The binder covers an exposed β-strand, and the helices on either side of it, on an ERCC4 domain-containing protein from Staphylothermus marinus. The structures and the direction of every binding change are computed predictions, none confirmed by measurement.

The target's sequence is: MGFCDYIVSVDEYFVGVERKTPSDFANSVIDNRVFNQAYMLSIIFPRSYILIEGFMFEAQAFSNFPRRAYIGALVSLSLKTAPHGQRGSVSIISVETKSDVITFLELLNKQLEEKDFTNL

The starting minibinder, 64 residues long, is: EEYYVWFSKYNDNIFVVFSPDKNALEKFLNYLKKKPKSKLAKKLIKVFEKADKVDLKKLKKLLQ

Structure prediction before any mutation:
Amino acid sequence: MGFCDYIVSVDEYFVGVERKTPSDFANSVIDNRVFNQAYMLSIIFPRSYILIEGFMFEAQAFSNFPRRAYIGALVSLSLKTAPHGQRGSVSIISVETKSDVITFLELLNKQLEEKDFTNL
Amino acid sequence: EEYYVWFSKYNDNIFVVFSPDKNALEKFLNYLKKKPKSKLAKKLIKVFEKADKVDLKKLKKLLQ
């Protein structure tokens, strides 16, 4: 239940990562919290991720949130979080396990290092 | 490849900075002070002023 749980950094380029369970994602869609969170990330970071850790069926099981609504929220959020003026990008990505979250952070850092982001 | 990790637990939530730069936390705090003052920026400054440096093995345990 954090808000911007992880920061990945290369050469003063900072990427924010907000981790959510599928149930928390669903609940945050219902109460519009996720859209406010995406906005706040976009103000601080040139690039951010909403990282969903878990499986879509968990939103149905624990939040009574239909698959169509879940997919619709993913589509809607991706359209609304594209780069816009002076705000940073916010991407949505899903991984299955906590170990996958660590792998995501390591690969994100490595791939940022392999690209010249000092002059982005 | 050497990575540095800073960990903070704030109001039962975990927060992590992950970077190959040993000075990343200090640089991140300075960066936040230059951004528009927002609720998130103010929170992240408070969170990471108390952060502990940990290695990746310990981070994996703390996340479990």

Binder Val16 and Phe18 pair their backbones with target Asp5, Ile7 and Ser9. On one side, binder helices cover target Ile7, Phe14, Ile44 and Phe45; on the other, the binder meets the target helix bearing Ile102, Asn109 and Glu113. Each candidate makes swaps in the template, the best design so far.

Is binding lost with D21R/F28L? No, the prediction is a gain. Binder Asp21 has no steady partner, whereas Arg21 forms salt bridges with target Asp11 and Glu113. Binder Leu28 stays against target Ile7 and Phe14 but gives up Phe45. A positive charge between two acids plausibly helps, though neither swap is tested alone. Both enter the template.

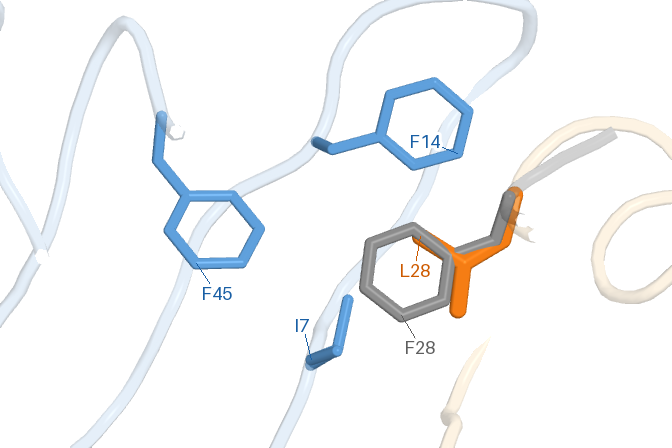
F28L beside target Ile7, Phe14 and Phe45, with the old side chain gray, the new one orange and target residues blue. Each close-up shows one of several predicted models, with close polar atoms joined by dashes; the text follows the consensus of the predictions, so the two can differ.

Is complex formation favored or disfavored by A24H/S38K? Strongly disfavored, by prediction. In the template, binder Ala24 grazes target Ser9 and Phe14, and binder Ser38 rests on target Ile44. The candidate cannot be placed reliably, so its contacts are unknown. Histidine may be too bulky for the alanine's place, but the lysine could also be responsible.

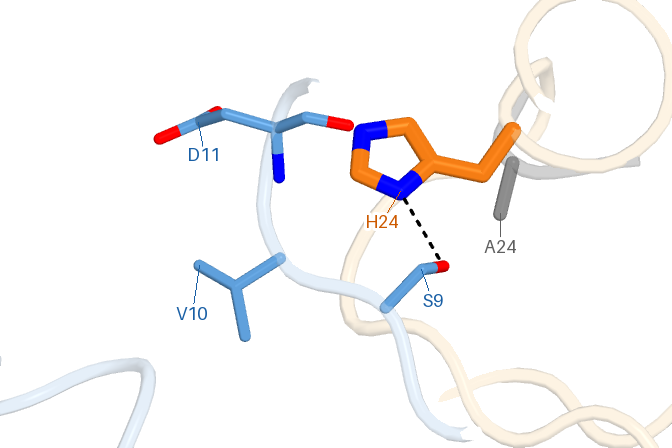
A24H near target Ser9, Val10 and Asp11.

If S19N/Q64I went into the binder, would the complex be more or less stable? It is predicted to be much less stable. Binder Ser19 hydrogen-bonds to the backbone of target Ser9, while binder Gln64 only brushes target Lys98. No dependable arrangement emerges after the swaps, perhaps because the longer asparagine fits poorly so close to the paired strands.

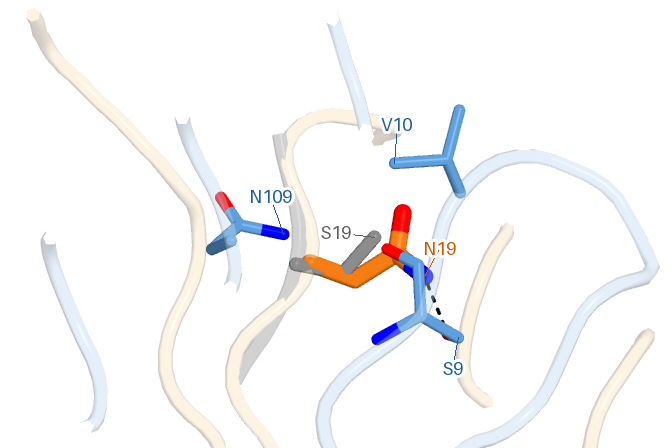
S19N with target Ser9, Val10 and Asn109.

Does the S38N/L40A variant bind the target more tightly than the template? Yes, its predicted binding is tighter. Binder Asn38 lies against target Ile44, as the serine does. Shortening binder Leu40 to alanine keeps target Phe3 but releases Met40 and Ile44. These reduced contacts do not explain the gain. Both swaps are carried forward.

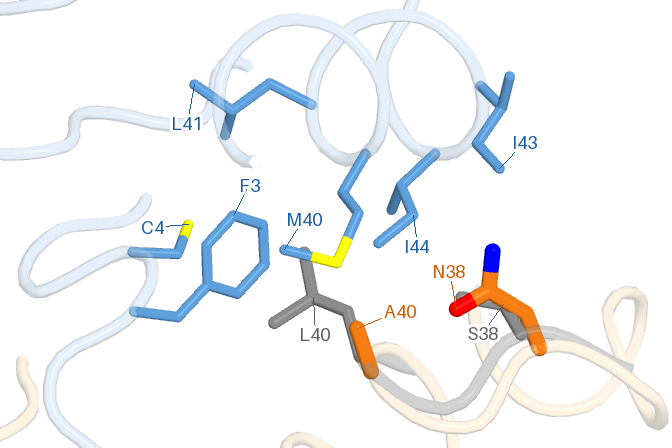
L40A and S38N among target Phe3, Met40, Ile43 and Ile44.

Does the binder bind better with L32R/N38W/K60R? No, it is predicted to bind far worse. In the template, binder Leu32 skims target Ile44, binder Asn38 rests on that same residue, and binder Lys60 meets target Ile102. The candidate has no trustworthy placement. Adding both a charge and a large ring near the nonpolar target Ile44 may be the difficulty.

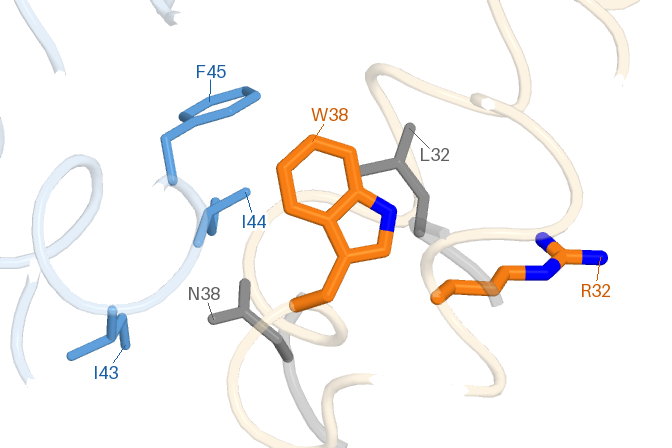
N38W and L32R, laid onto the template's pose, near target Ile43, Ile44 and Phe45.

Is binding lost with A40L/L44A? Yes, predicted binding declines sharply. Binder Leu40 keeps target Phe3 and regains target Met40, while binder position 44 trades target Cys4 for Phe3 as it shrinks. Losing Leu44 may loosen the packing beneath its helix, although that cannot be separated from the return of Leu40.

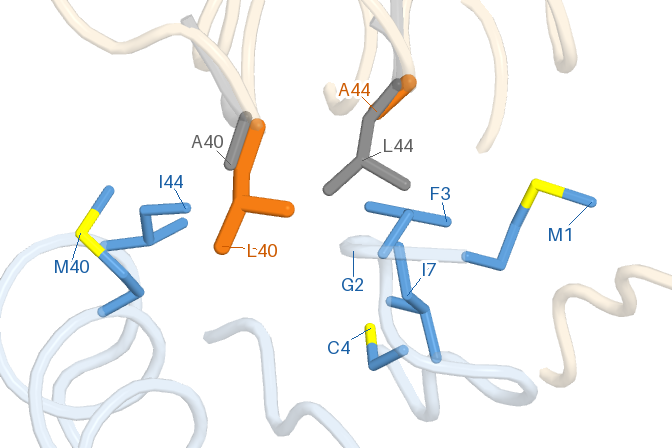
A40L and L44A with target Phe3, Cys4, Ile7 and Met40.

Is complex formation favored or disfavored by L28M/L44E? It is computed to be heavily disfavored. The template's Leu28 covers target Ile7 and Phe14, and its Leu44 touches target Cys4. The new contacts cannot be assigned with confidence. Methionine is still hydrophobic, so a charged glutamate in nonpolar surroundings is the likelier, though unproven, cause.

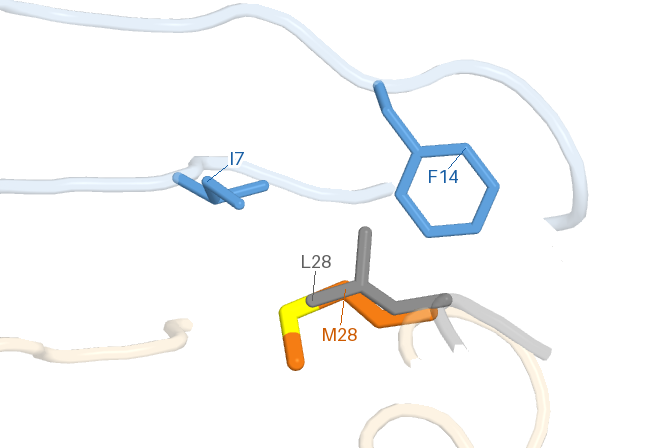
L28M beside target Ile7 and Phe14.

If P20V/A41Q went into the binder, would the complex be more or less stable? Far less stable, in the prediction. Binder Val20 meets target Val10 and Glu113, just as proline does. Binder Gln41 presses on target Ile44, which alanine hardly reaches, while binder Asn38 loses its contact there. Crowding at this spot or a changed loop at position 20 might contribute, but the contacts hardly account for so large a drop.

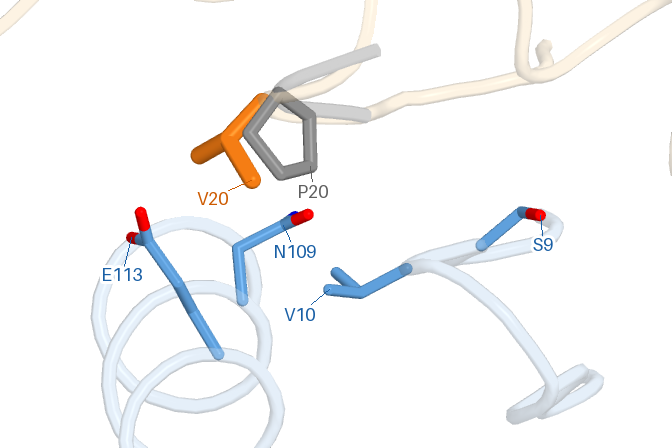
P20V among target Ser9, Val10, Asn109 and Glu113.

Does the V17L/K43L/L63V variant bind more tightly than the template? Yes, it is expected to. Binder Leu17 settles against target Ile7, which valine only grazes. Binder position 43 loses a faint contact with target Met1, and position 63 eases away from target Ile102. Nearby, binder Ser19 gains a hydrogen bond to target Ser9. Fuller coverage of target Ile7 is a reasonable explanation, though no swap is isolated. All three join the template.

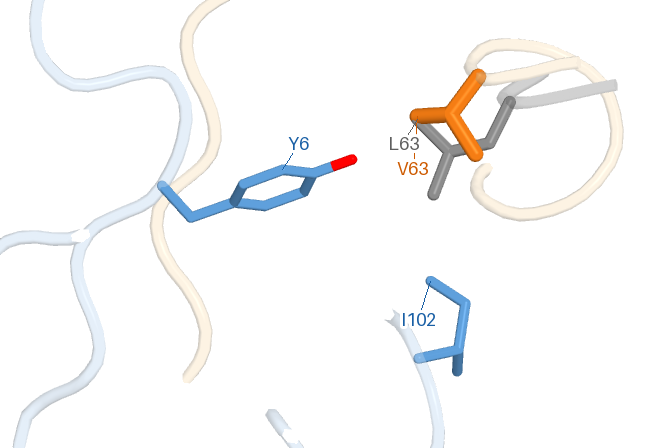
L63V near target Tyr6 and Ile102.

Does the binder bind better with E1D/L28F/L59Y? No, predicted binding is worse. Binder Glu1 has no steady contact in this template, but Asp1 brings its negative charge near target Glu113. Binder Tyr59 gives up leucine's contact with target Ile102 and merely brushes target Tyr6. Binder Phe28 recovers target Phe45, yet the candidate still falls behind, possibly through charge repulsion, lost packing or the bulk of that ring.

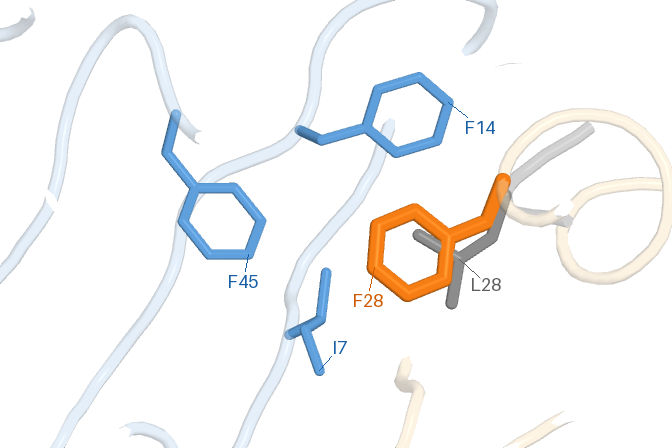
L28F beside target Ile7, Phe14 and Phe45.

Is binding lost with L17H/P20A/Y31L? Yes, computed binding falls steeply. In the template, binder Leu17 covers target Ile7, binder Pro20 meets target Val10 and Glu113, and binder Tyr31 lies on target Phe14 while hydrogen-bonding to the backbone of target Ile44. The candidate's position is uncertain. Histidine adds polarity at a hydrophobic site and leucine lacks tyrosine's hydroxyl, so several losses may combine.

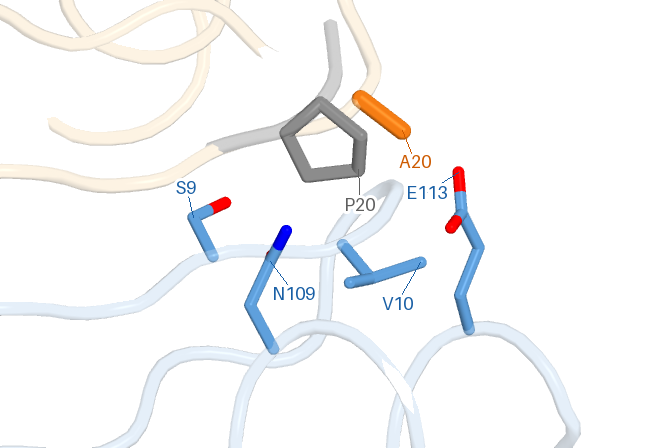
P20A with target Ser9, Val10, Asn109 and Glu113.

Is complex formation favored or disfavored by V16E/A40L? Greatly disfavored, according to the prediction. Binder Val16 pairs with the target strand and leans on target Tyr6, while binder Ala40 touches target Phe3. No reliable complex emerges with the swaps. Glutamate suits a strand less well than valine and may upset the pairing, although Leu40 could contribute.

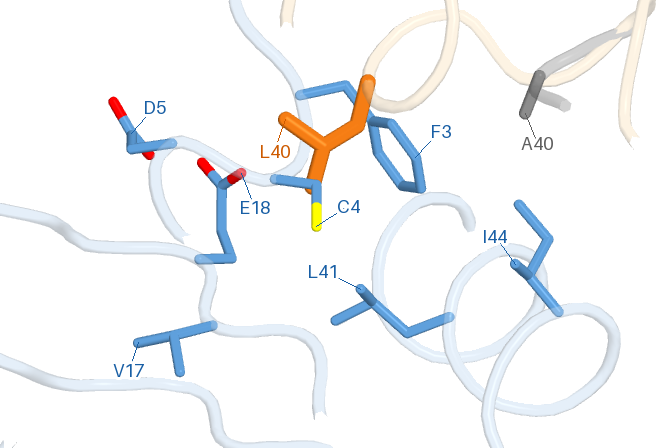
A40L, laid onto the template's pose, near target Phe3, Cys4, Leu41 and Ile44.

If F15I went into the binder, would the complex be more or less stable? It is modeled as less stable. Binder Phe15 lightly touches target Phe3, Cys4 and Asp5; isoleucine reaches only the latter two. Elsewhere, binder Asn13 leaves target Gly2, but other contacts are gained, so there is no clear explanation. The ring may support the binder's own core.

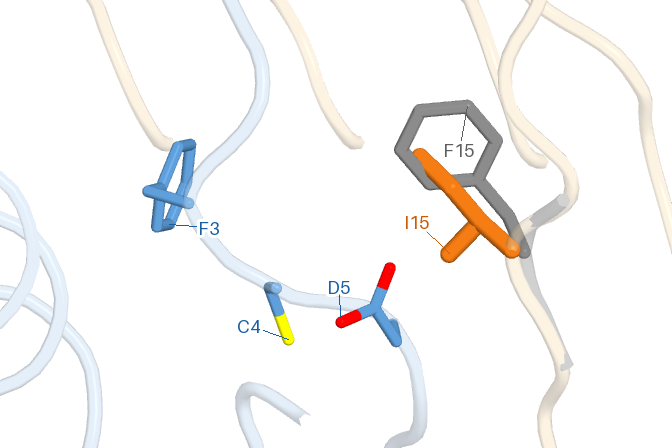
F15I beside target Phe3, Cys4 and Asp5.

Does the A40M variant bind more tightly than the template? No, predicted binding is essentially unchanged. The binder's new methionine keeps alanine's contact with target Phe3 and also reaches the target's Met40. A long, flexible side chain apparently fits here without adding anything, and the template keeps alanine.

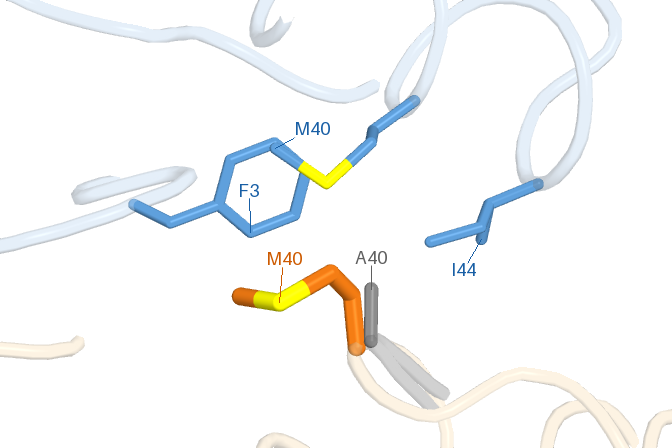
A40M with target Phe3, Met40 and Ile44.

Does the binder bind better with V16R/A24I/L32D? No, it is predicted to bind much worse, and in a different pose. Binder Arg16 still touches target Tyr6 but lacks valine's backbone hydrogen bonds to target Asp5 and Ile7. Binder position 24 shifts from grazing target Ser9 and Phe14 to grazing Gly2, and binder Asp32 loses leucine's light contact with target Ile44. Replacing two hydrophobic residues with charges may undermine both strand pairing and helix packing.

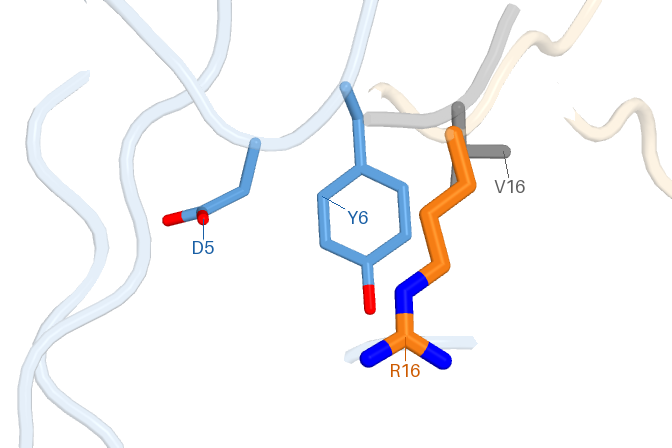
V16R beside target Asp5 and Tyr6.

Is binding lost with P20S? No, predicted binding improves. Binder Pro20 simply rests against target Val10 and Glu113. Ser20 hydrogen-bonds to target Asn109 and Glu113, with a backbone bond to Asn109 as well, and binder Arg21 now covers target Val10. Binder Tyr3 and Ser19 give up some hydrogen bonding, but matching the polar face of the target helix appears to outweigh that. The swap is kept.

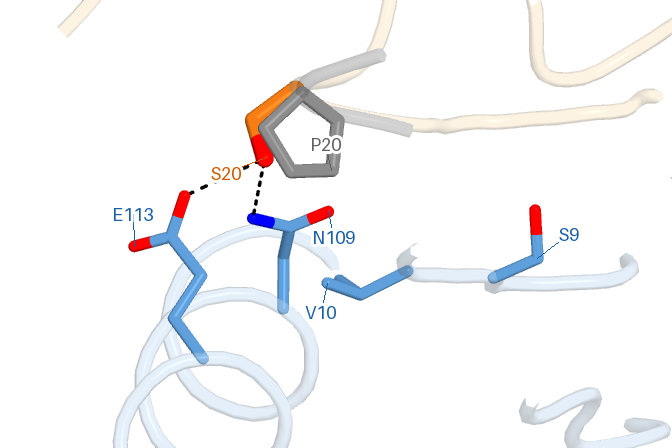
P20S among target Ser9, Val10, Asn109 and Glu113.

The best design overall carries V17L/P20S/D21R/F28L/S38N/L40A/K43L/L63V and is predicted to bind far better than the start, with a confidently modeled interface.

Its sequence is: EEYYVWFSKYNDNIFVLFSSRKNALEKLLNYLKKKPKNKAAKLLIKVFEKADKVDLKKLKKLVQ

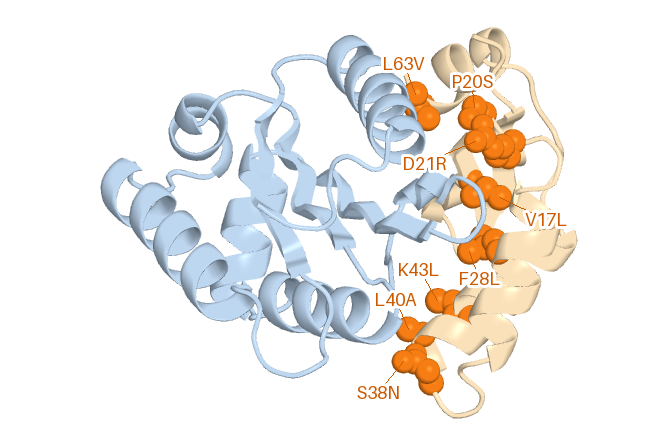
The whole final complex, with the target pale blue, the binder pale orange and side chains that differ from the start as orange spheres.

Against this target, the predictions favor a binder strand whose Val16 and Phe18 pair with the backbone of target Asp5, Ile7 and Ser9. Beside it, they favor hydrophobic cover for target Ile7, Phe14 and Phe45, supplied by binder Leu17, Leu28, Tyr31, Leu44 and Phe48, with the tyrosine also bonding to the target backbone. At the strand's end the preference turns polar: a small hydrogen-bonding residue at binder position 20 for target Asn109 and Glu113, and probably a positive charge at 21 for target Asp11 and Glu113.

Single swaps support serine over proline at binder position 20 and phenylalanine over isoleucine at 15, while alanine and methionine serve about equally at 40. The other lessons come from combined swaps and are less certain. They suggest avoiding charges at binder positions 16, 32 and 44, larger side chains at 19, 24 and 41, bulky ones at 38, and acidic groups close to target Glu113.